Interviewer: The starting design is an antibody Fv against subunit F of the Na(+)-translocating NADH-quinone reductase from Bacteroidota.

Target: MNIVGRELEADGFEFMAVNSKPKKNPQFMCLKEKKLHFIVVRNVVYPKNPRAYDTVFMKKMKENAEKFEARAYYAGVGLSNATDQKLPVSLNEDYVVDYDGLIEV

Starting design: VH: EVQLVQSGAEVKKPGSSVKVSCKASGGIFSDYIISWVRQAPGQGLEWMGGYWIFSDGSNYAQKFQGRVTITADESTSTAYMELSSLRSEDTAVYYCARLIIAHGEVDGFVALYLEYWGQGTLVTVSS VL: DIQMTQSPSSLSASVGDRVTITCRASQSIDSDLNWYQQKPGKAPKLLIYDASSLQSGVPSRFSGSGSGTDFTLTISSLQPEDFATYYCQQSYSFPWTFGQGTKLEIK

Computed backbone of the complex, before any changes:
């Protein structure tokens, strides 16, 4: 969540709103160059592919975005244990982030 | 047709809080984006923040961050604005308004404007 | 914050006059400029959005122009119901800001 928001801000996005509730979507509703973006963020733990998203859910998000003249995007944030990627990721241990930007749906 | 009806005028002491309601009718409430705008006596308009009903997403003007909370109740189609730690300079008429996102002239561009407004709620803060 | 400065602050005019109100932004806001009309004791009413697009139900005597920093609202032939205060508002950057208003009075 924080890495996606920071990268959006650095890339010149203006936040119209940020999601304040767990389990609510999208996480970001923001503008860049007069274009409205709905951005769904998911934390994805190794070995799952952070670039692979739930296509049924994201199709629904795309339909909702179109109601507001917006385009829908997926931001997958990969997480893995910094010591050994086969070990679980936990709050008390170092981890590595794998994030490669927005995917338009 | 979309209508926004606000709660009645309030008189408050400094340091207290006020919660103004904005009941919507017409359209689909979950698709609403509500802004709150205030106007001090004899003064211009000041945007306070916005709230997206379907996502519970919010954005507050920095001036009000930490003092304002915008919420909604879908079961009653009502939005709320709560302003805490009131001061005399918070004396104003408070408006709710629905933000419209329209297709702009260039493909993919949007235009943003406040089309539907409530009647306003006078909040007076006096010691 | 983007400051919006309207000119004049007030003016007197007669029915049938052509009236021009200007709005200047402290930085470029492209075409992200709206105009509102407000009568005493009433909520603002949208007239023009996106600098020049006329809102549905607004008489064609109202028009808007400009881009970048300088914007104009024009009323081609003033009617009795047009005596009100007019506000510009930028929607380019948060927080959204309004001009200080222009009060239009009957002469």
């Amino acid at each position: 969540m924080n890495i996606v928001g920071r990268e959006l801000e650095a890339d010149g996005f203006e936040f119209m709103a940020v999601n304040s509730k767990p389990k609510k979507n999208p996480q970001f509703m923001c503008l860049k160059e007069k274009k409205l973006h709905f951005i769904v963020v998911r934390n994805v733990v190794y070995p799952k592919n952070p670039r692979a998203y739930d296509t049924v859910f994201m199709k629904k998000m795309k339909e909702n975005a179109e109601k507001f003249e917006a385009r829908a995007y997926y931001a997958g944030v990969g997480l893995s244990n910094a010591t050994d990627q086969k070990l679980p990721v936990s709050l008390n241990e170092d981890y590595v982030v794998d994030y490669d930007g927005l995917i338009e749906v | 047709e979309v209508q926004l009806v606000q709660s009645g005028a309030e008189v408050k002491k400094p340091g207290s809080s006020v919660k103004v309601s904005c009941k919507a009718s017409g359209g689909i409430f979950s698709d609403y984006i509500i802004s709150w705008v205030r106007q001090a006596p004899g003064q211009g308009l000041e945007w306070m923040g916005g709230y997206w009903i379907f996502s519970d997403g919010s954005n507050y003007a920095q001036k009000f961050q930490g003092r304002v909370t915008i919420t909604a109740d879908e079961s009653t189609s009502t939005a709320y604005m709560e302003l805490s730690s009131l001061r005399s300079e918070d004396t104003a008429v408070y408006y709710c308004a629905r933000l419209i996102i329209a297709h702009g002239e260039v493909d993919g561009f949007v235009a943003l404007y406040l089309e539907y407004w409530g009647q306003g709620t006078l909040v007076t803060v006096s010691s | 914050d983007i400051q919006m400065t309207q000119s004049p602050s007030s003016l007197s005019a007669s029915v049938g006059d052509r009236v021009t109100i200007t709005c200047r932004a402290s930085q470029s806001i492209d075409s992200d400029l709206n105009w509102y009309q407000q009568k005493p004791g009433k909520a603002p009413k949208l007239l023009i959005y996106d600098a020049s697009s006329l809102q549905s139900g607004v008489p064609s005597r109202f028009s808007g122009s400009g881009s970048g920093t300088d914007f104009t609202l024009t009323i081609s032939s003033l009617q009795p119901e047009d005596f009100a205060t007019y506000y510009c508002q930028q929607s380019y950057s948060f927080p959204w800001t309004f001009g200080q208003g222009t009060k239009l009075e009957i002469k």

How does it sit?

Designer: Every structure and binding outcome here comes from computation, not experiment. HC and LC mark the antibody's heavy and light chains, each numbered sequentially; unprefixed residues are the target's.

HC W52 and HC F54, in CDR-H2, cover a hydrophobic patch including M29, F38 and F68, while HC S58 pairs backbones with strand residue V18. CDR-H3 and CDR-L1 meet around loop residue K34, and CDR-L3 lies against E14 through M16.

Interviewer: What happens with HC D31E, HC D56E, HC A102G and LC D30N?

Designer: Predicted affinity falls sharply, and the pose changes. HC residue 31 trades its salt bridge with K67 for a place beside like-charged E14. HC residue 56 leaves S20 and K21, and LC residue 30 leaves K34. With the whole antibody displaced, no single change can be blamed.

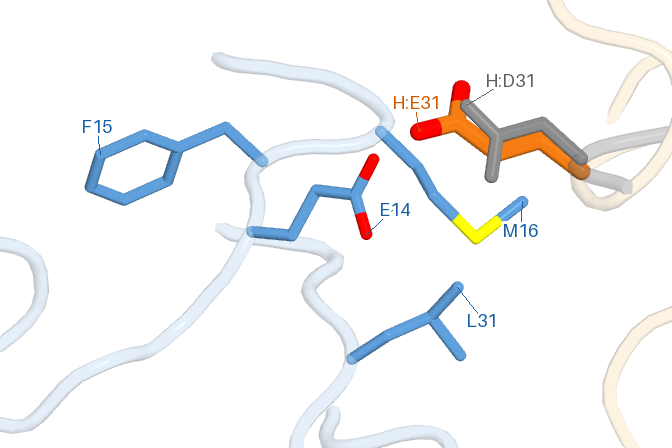
HC D31E near E14, F15, M16 and L31, with the old binder overlaid on the new pose (old side chain gray, new orange, target blue). Here and below, any dashes link polar atoms that lie close in one sampled model; the description keeps to bonds found in a majority of the models.

Interviewer: And HC D107T with LC F94Y?

Designer: This design is predicted to bind more tightly and becomes the incumbent. LC Y94 still rests on F15 and M16, but hydrogen-bonds to the M16 backbone, plausibly through its added hydroxyl. HC T107 grazes K35, where aspartate had no steady partner. The salt bridge from HC D31 to K67 disappears, so it seems dispensable.

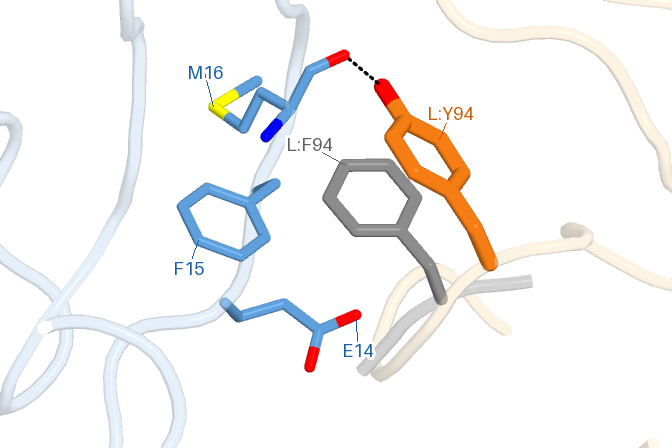
LC F94Y with E14, F15 and M16.

Interviewer: How about HC D31E and HC I33F in CDR-H1?

Designer: They bring a large predicted loss and a different pose. The glutamate again lands near E14, and HC residue 33 loses its packing against F68. Phenylalanine may be too bulky there, though both designs carrying HC D31E shift pose.

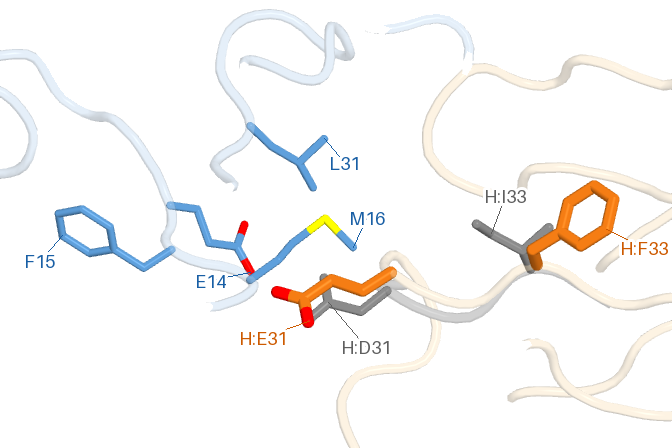
HC D31E and HC I33F, with the old binder overlaid on the new pose, and E14, F15, M16 and L31.

Interviewer: What about HC D56Q with HC L99Y?

Designer: The design is much less likely to bind, by the model. Glutamine lies against K24 as aspartate does, but without a complementary charge. Tyrosine gives up leucine's light touch on M16, and HC V110 stops packing against K34. Lost charge or added bulk could be responsible.

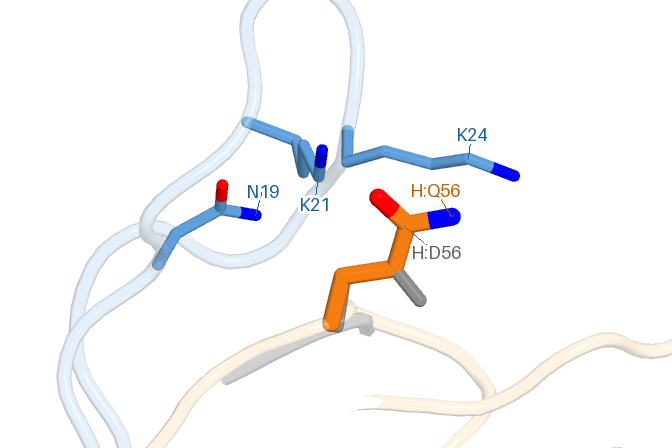
HC D56Q with N19, K21 and K24.

Interviewer: And HC F54Y with HC G108S?

Designer: Binding is predicted to weaken greatly, in another altered pose. HC residue 54 leaves P26 and F38 for L31 and L36, and hydrogen-bonds to the F68 backbone. HC residue 108 moves from K34 and K35 toward N64. The original hydrophobic patch may not accommodate a hydroxyl, or CDR-H3 may need its glycine.

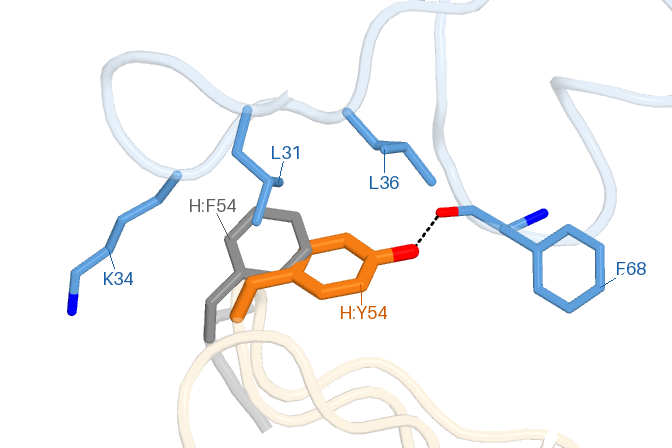
HC F54Y, with the old binder overlaid on the new pose, and L31, K34, L36 and F68.

Interviewer: What do HC D56E, HC S58T, HC F109N and LC S53T do?

Designer: Predicted affinity rises, making this the incumbent. HC E56 forms salt bridges with K21 and K24, presumably because glutamate reaches farther. HC T58 keeps the backbone pairing with V18. HC N109 stays against K34 and adds a hydrogen bond to K35, a polar match for this lysine-rich stretch. LC T53 has no steady target contact. HC D56E also appears in the first design, so its company seems to matter.

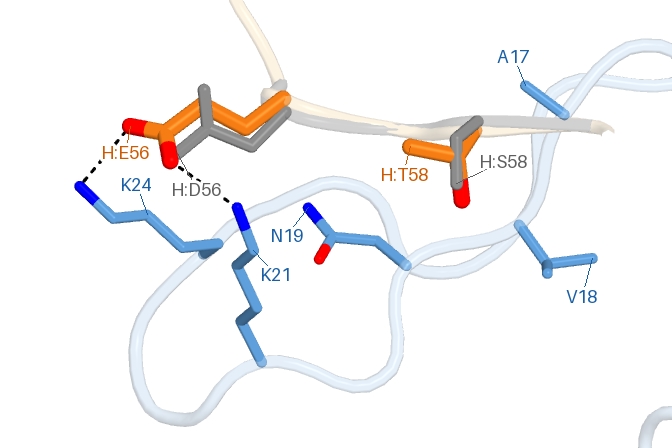
HC D56E and HC S58T with A17, V18, N19, K21 and K24.

Interviewer: What follows from HC G108K and LC D32Y?

Designer: A steep fall in predicted affinity. Tyrosine can lie against K34 but cannot replace the aspartate's salt bridge. The new lysine finds no steady partner and adds positive charge to a loop facing K34 and K35. Both changes look electrostatically unfavorable.

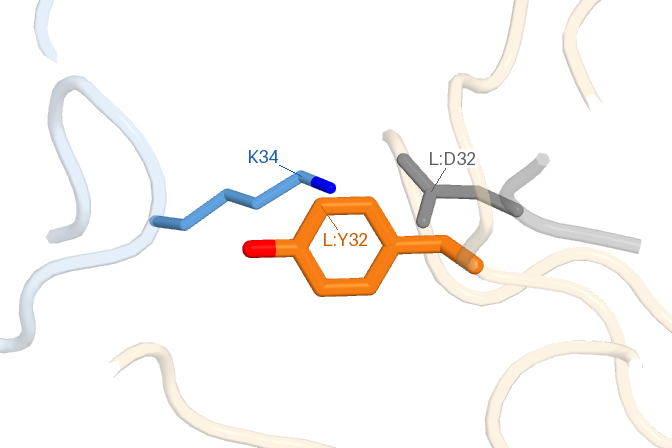
LC D32Y with K34.

Interviewer: And HC F54R with HC G57S?

Designer: The model finds this design far less likely to bind and cannot place it reliably. In the incumbent, HC F54 sits against P26, F38 and F68, an unwelcoming spot for a charge, while HC G57 skims A17 through N19 and M29. Arginine may disrupt the patch, or serine may crowd the strand.

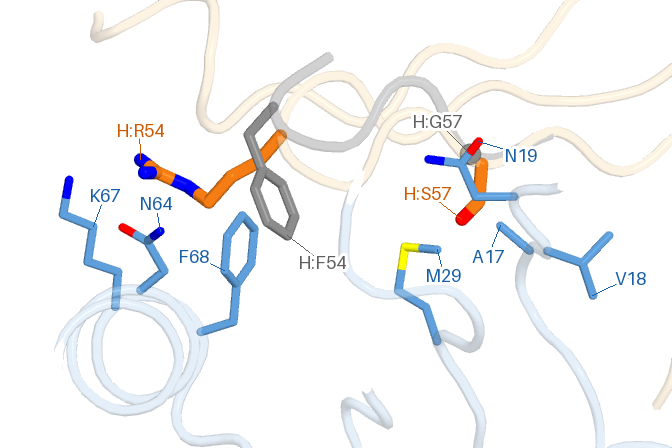
HC F54R and HC G57S overlaid on the earlier pose, with A17, V18, N19, M29, N64, K67 and F68.

Interviewer: How do HC L99T and HC G108A fare?

Designer: They are predicted to bind far more weakly. HC residue 99 and HC N59 both lose side-chain contact with M16, while alanine brushes K34 and K35 just as glycine does. These modest differences hardly explain the drop; loop shape may be involved.

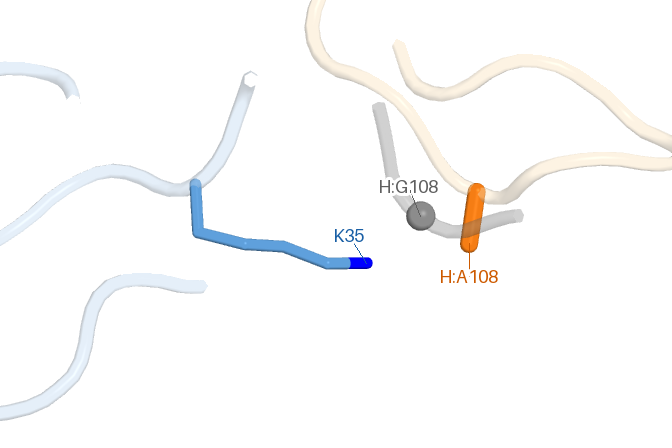
HC G108A with K35.

Interviewer: What about HC D31V and LC Y94R?

Designer: Predicted affinity drops a long way. Valine gains packing against F68. Arginine keeps the backbone hydrogen bond to E14 but forms no salt bridge with it, and loses the ring's packing along E14, F15 and M16. That surface probably suits an aromatic residue better.

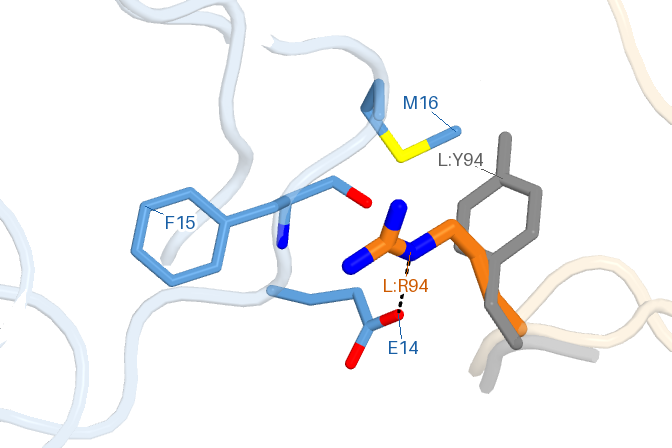
LC Y94R with E14, F15 and M16.

Interviewer: Suppose HC E56D and HC T58S restore those starting residues?

Designer: That is predicted to weaken binding. Aspartate still touches K24, but the salt bridges to K21 and K24 vanish, whereas serine keeps the V18 pairing. The original pair of changes therefore contributes, most plausibly through glutamate's reach.

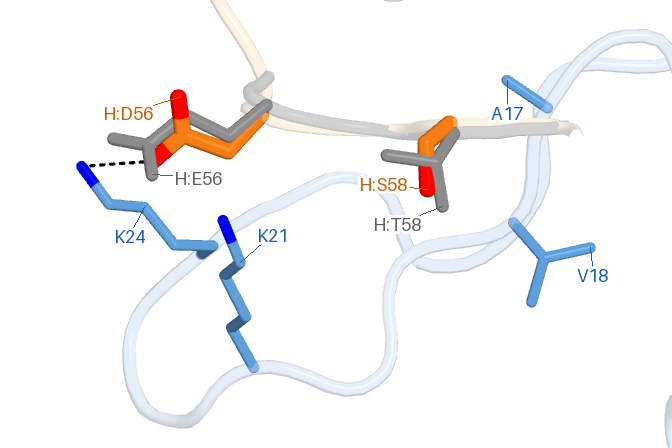
HC E56D and HC T58S with A17, V18, K21 and K24.

Interviewer: And HC G57P with LC D30K?

Designer: The predicted loss is large. Proline presses against A17, N19 and M29, but HC T58 loses its pairing with V18 and HC E56 its bridge to K21, suggesting a distorted loop. Meanwhile, lysine at LC position 30 gives up a salt bridge to K34.

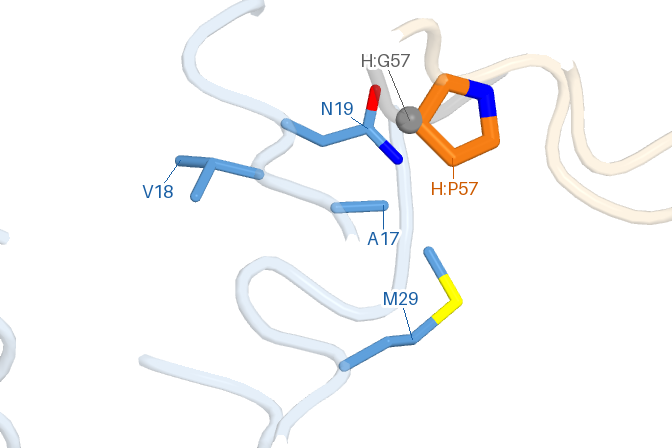
HC G57P with A17, V18, N19 and M29.

Interviewer: What comes of HC D31N and HC Y51F?

Designer: By the model, binding is less likely. Asparagine grazes K67 and F68 as aspartate does, and phenylalanine loses only a faint contact with K21. The contacts explain little, though removing a negative charge near K67 might matter.

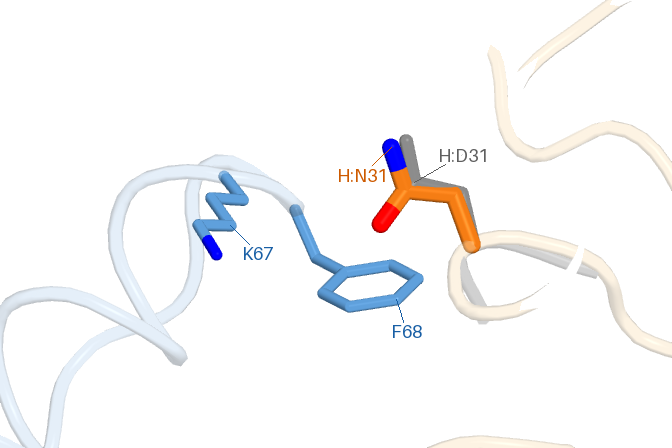
HC D31N with K67 and F68.

Interviewer: How about HC Y32F with HC S55T?

Designer: The pair is predicted to strengthen binding and becomes the incumbent. Threonine keeps the backbone hydrogen bond to N19 and, with its extra methyl, extends the packing from M29 to P26 and F38, which HC F54 relinquishes. HC residue 32 has no steady target contact either way. Threonine is the likelier contributor, but it is not isolated.

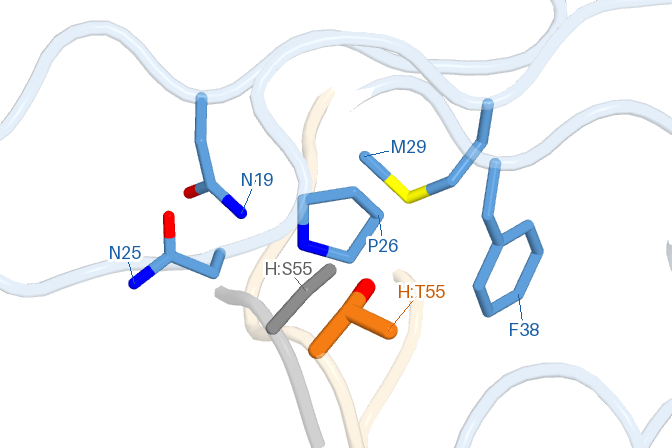
HC S55T with N19, N25, P26, M29 and F38.

Interviewer: And HC T55S, HC T58S, HC N109D and LC Y94F?

Designer: Predicted affinity falls, although HC D109 gains a salt bridge with K35. HC S55 hands P26 and F38 back to HC F54, and HC I101 leaves M16. HC S58 and LC F94 preserve their predecessors' contacts. Poorer packing may outweigh the new charge pair.

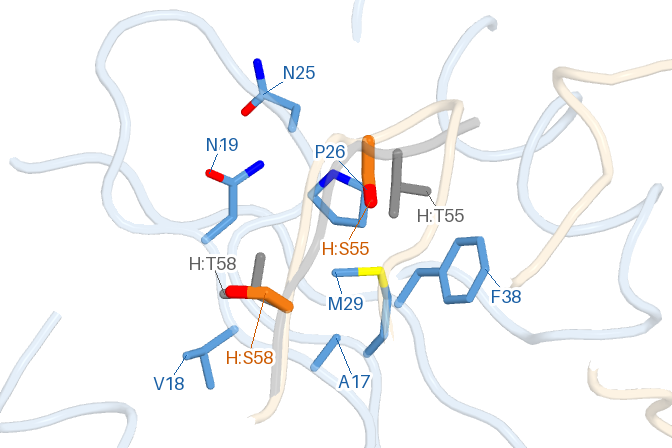
HC T55S and HC T58S with A17, V18, N19, N25, P26, M29 and F38.

Interviewer: Which design comes out best overall?

Designer: The incumbent, carrying HC Y32F, HC S55T, HC D56E, HC S58T, HC D107T, HC F109N, LC S53T and LC F94Y. It is predicted to bind much more tightly than the start, with a confidently modelled interface.

Final design: VH: EVQLVQSGAEVKKPGSSVKVSCKASGGIFSDFIISWVRQAPGQGLEWMGGYWIFTEGTNYAQKFQGRVTITADESTSTAYMELSSLRSEDTAVYYCARLIIAHGEVTGNVALYLEYWGQGTLVTVSS VL: DIQMTQSPSSLSASVGDRVTITCRASQSIDSDLNWYQQKPGKAPKLLIYDASTLQSGVPSRFSGSGSGTDFTLTISSLQPEDFATYYCQQSYSYPWTFGQGTKLEIK

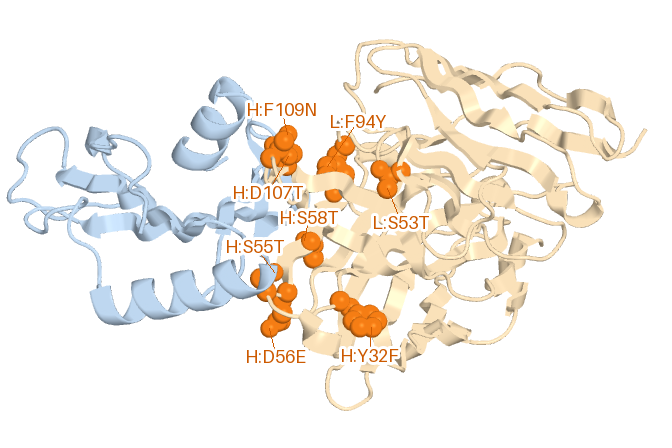
The final complex, with the target pale blue, the binder pale orange and side chains that differ from the start as orange spheres.

Interviewer: So what does this target want from a binder?

Designer: The predictions favor hydrophobic cover for M16, M29, F38 and F68, supplied by HC W52, HC F54 and the methyl-bearing HC T55, plus an aromatic ring at LC position 94 along E14 through M16. The lysines suit acidic or polar partners: HC E56 for K24, LC D30 and LC D32 for K34, and HC N109 for K35. Backbone pairing holds HC T58 to V18 and HC V110 to K34.

Because changes come in groups, the cautions are inferences. The predictions favor keeping HC D31, HC L99 and the glycines at HC positions 57 and 108. They disfavor positive charge near K34, a hydroxyl or charge at HC position 54, and new contacts gained at the expense of the pose or backbone pairing.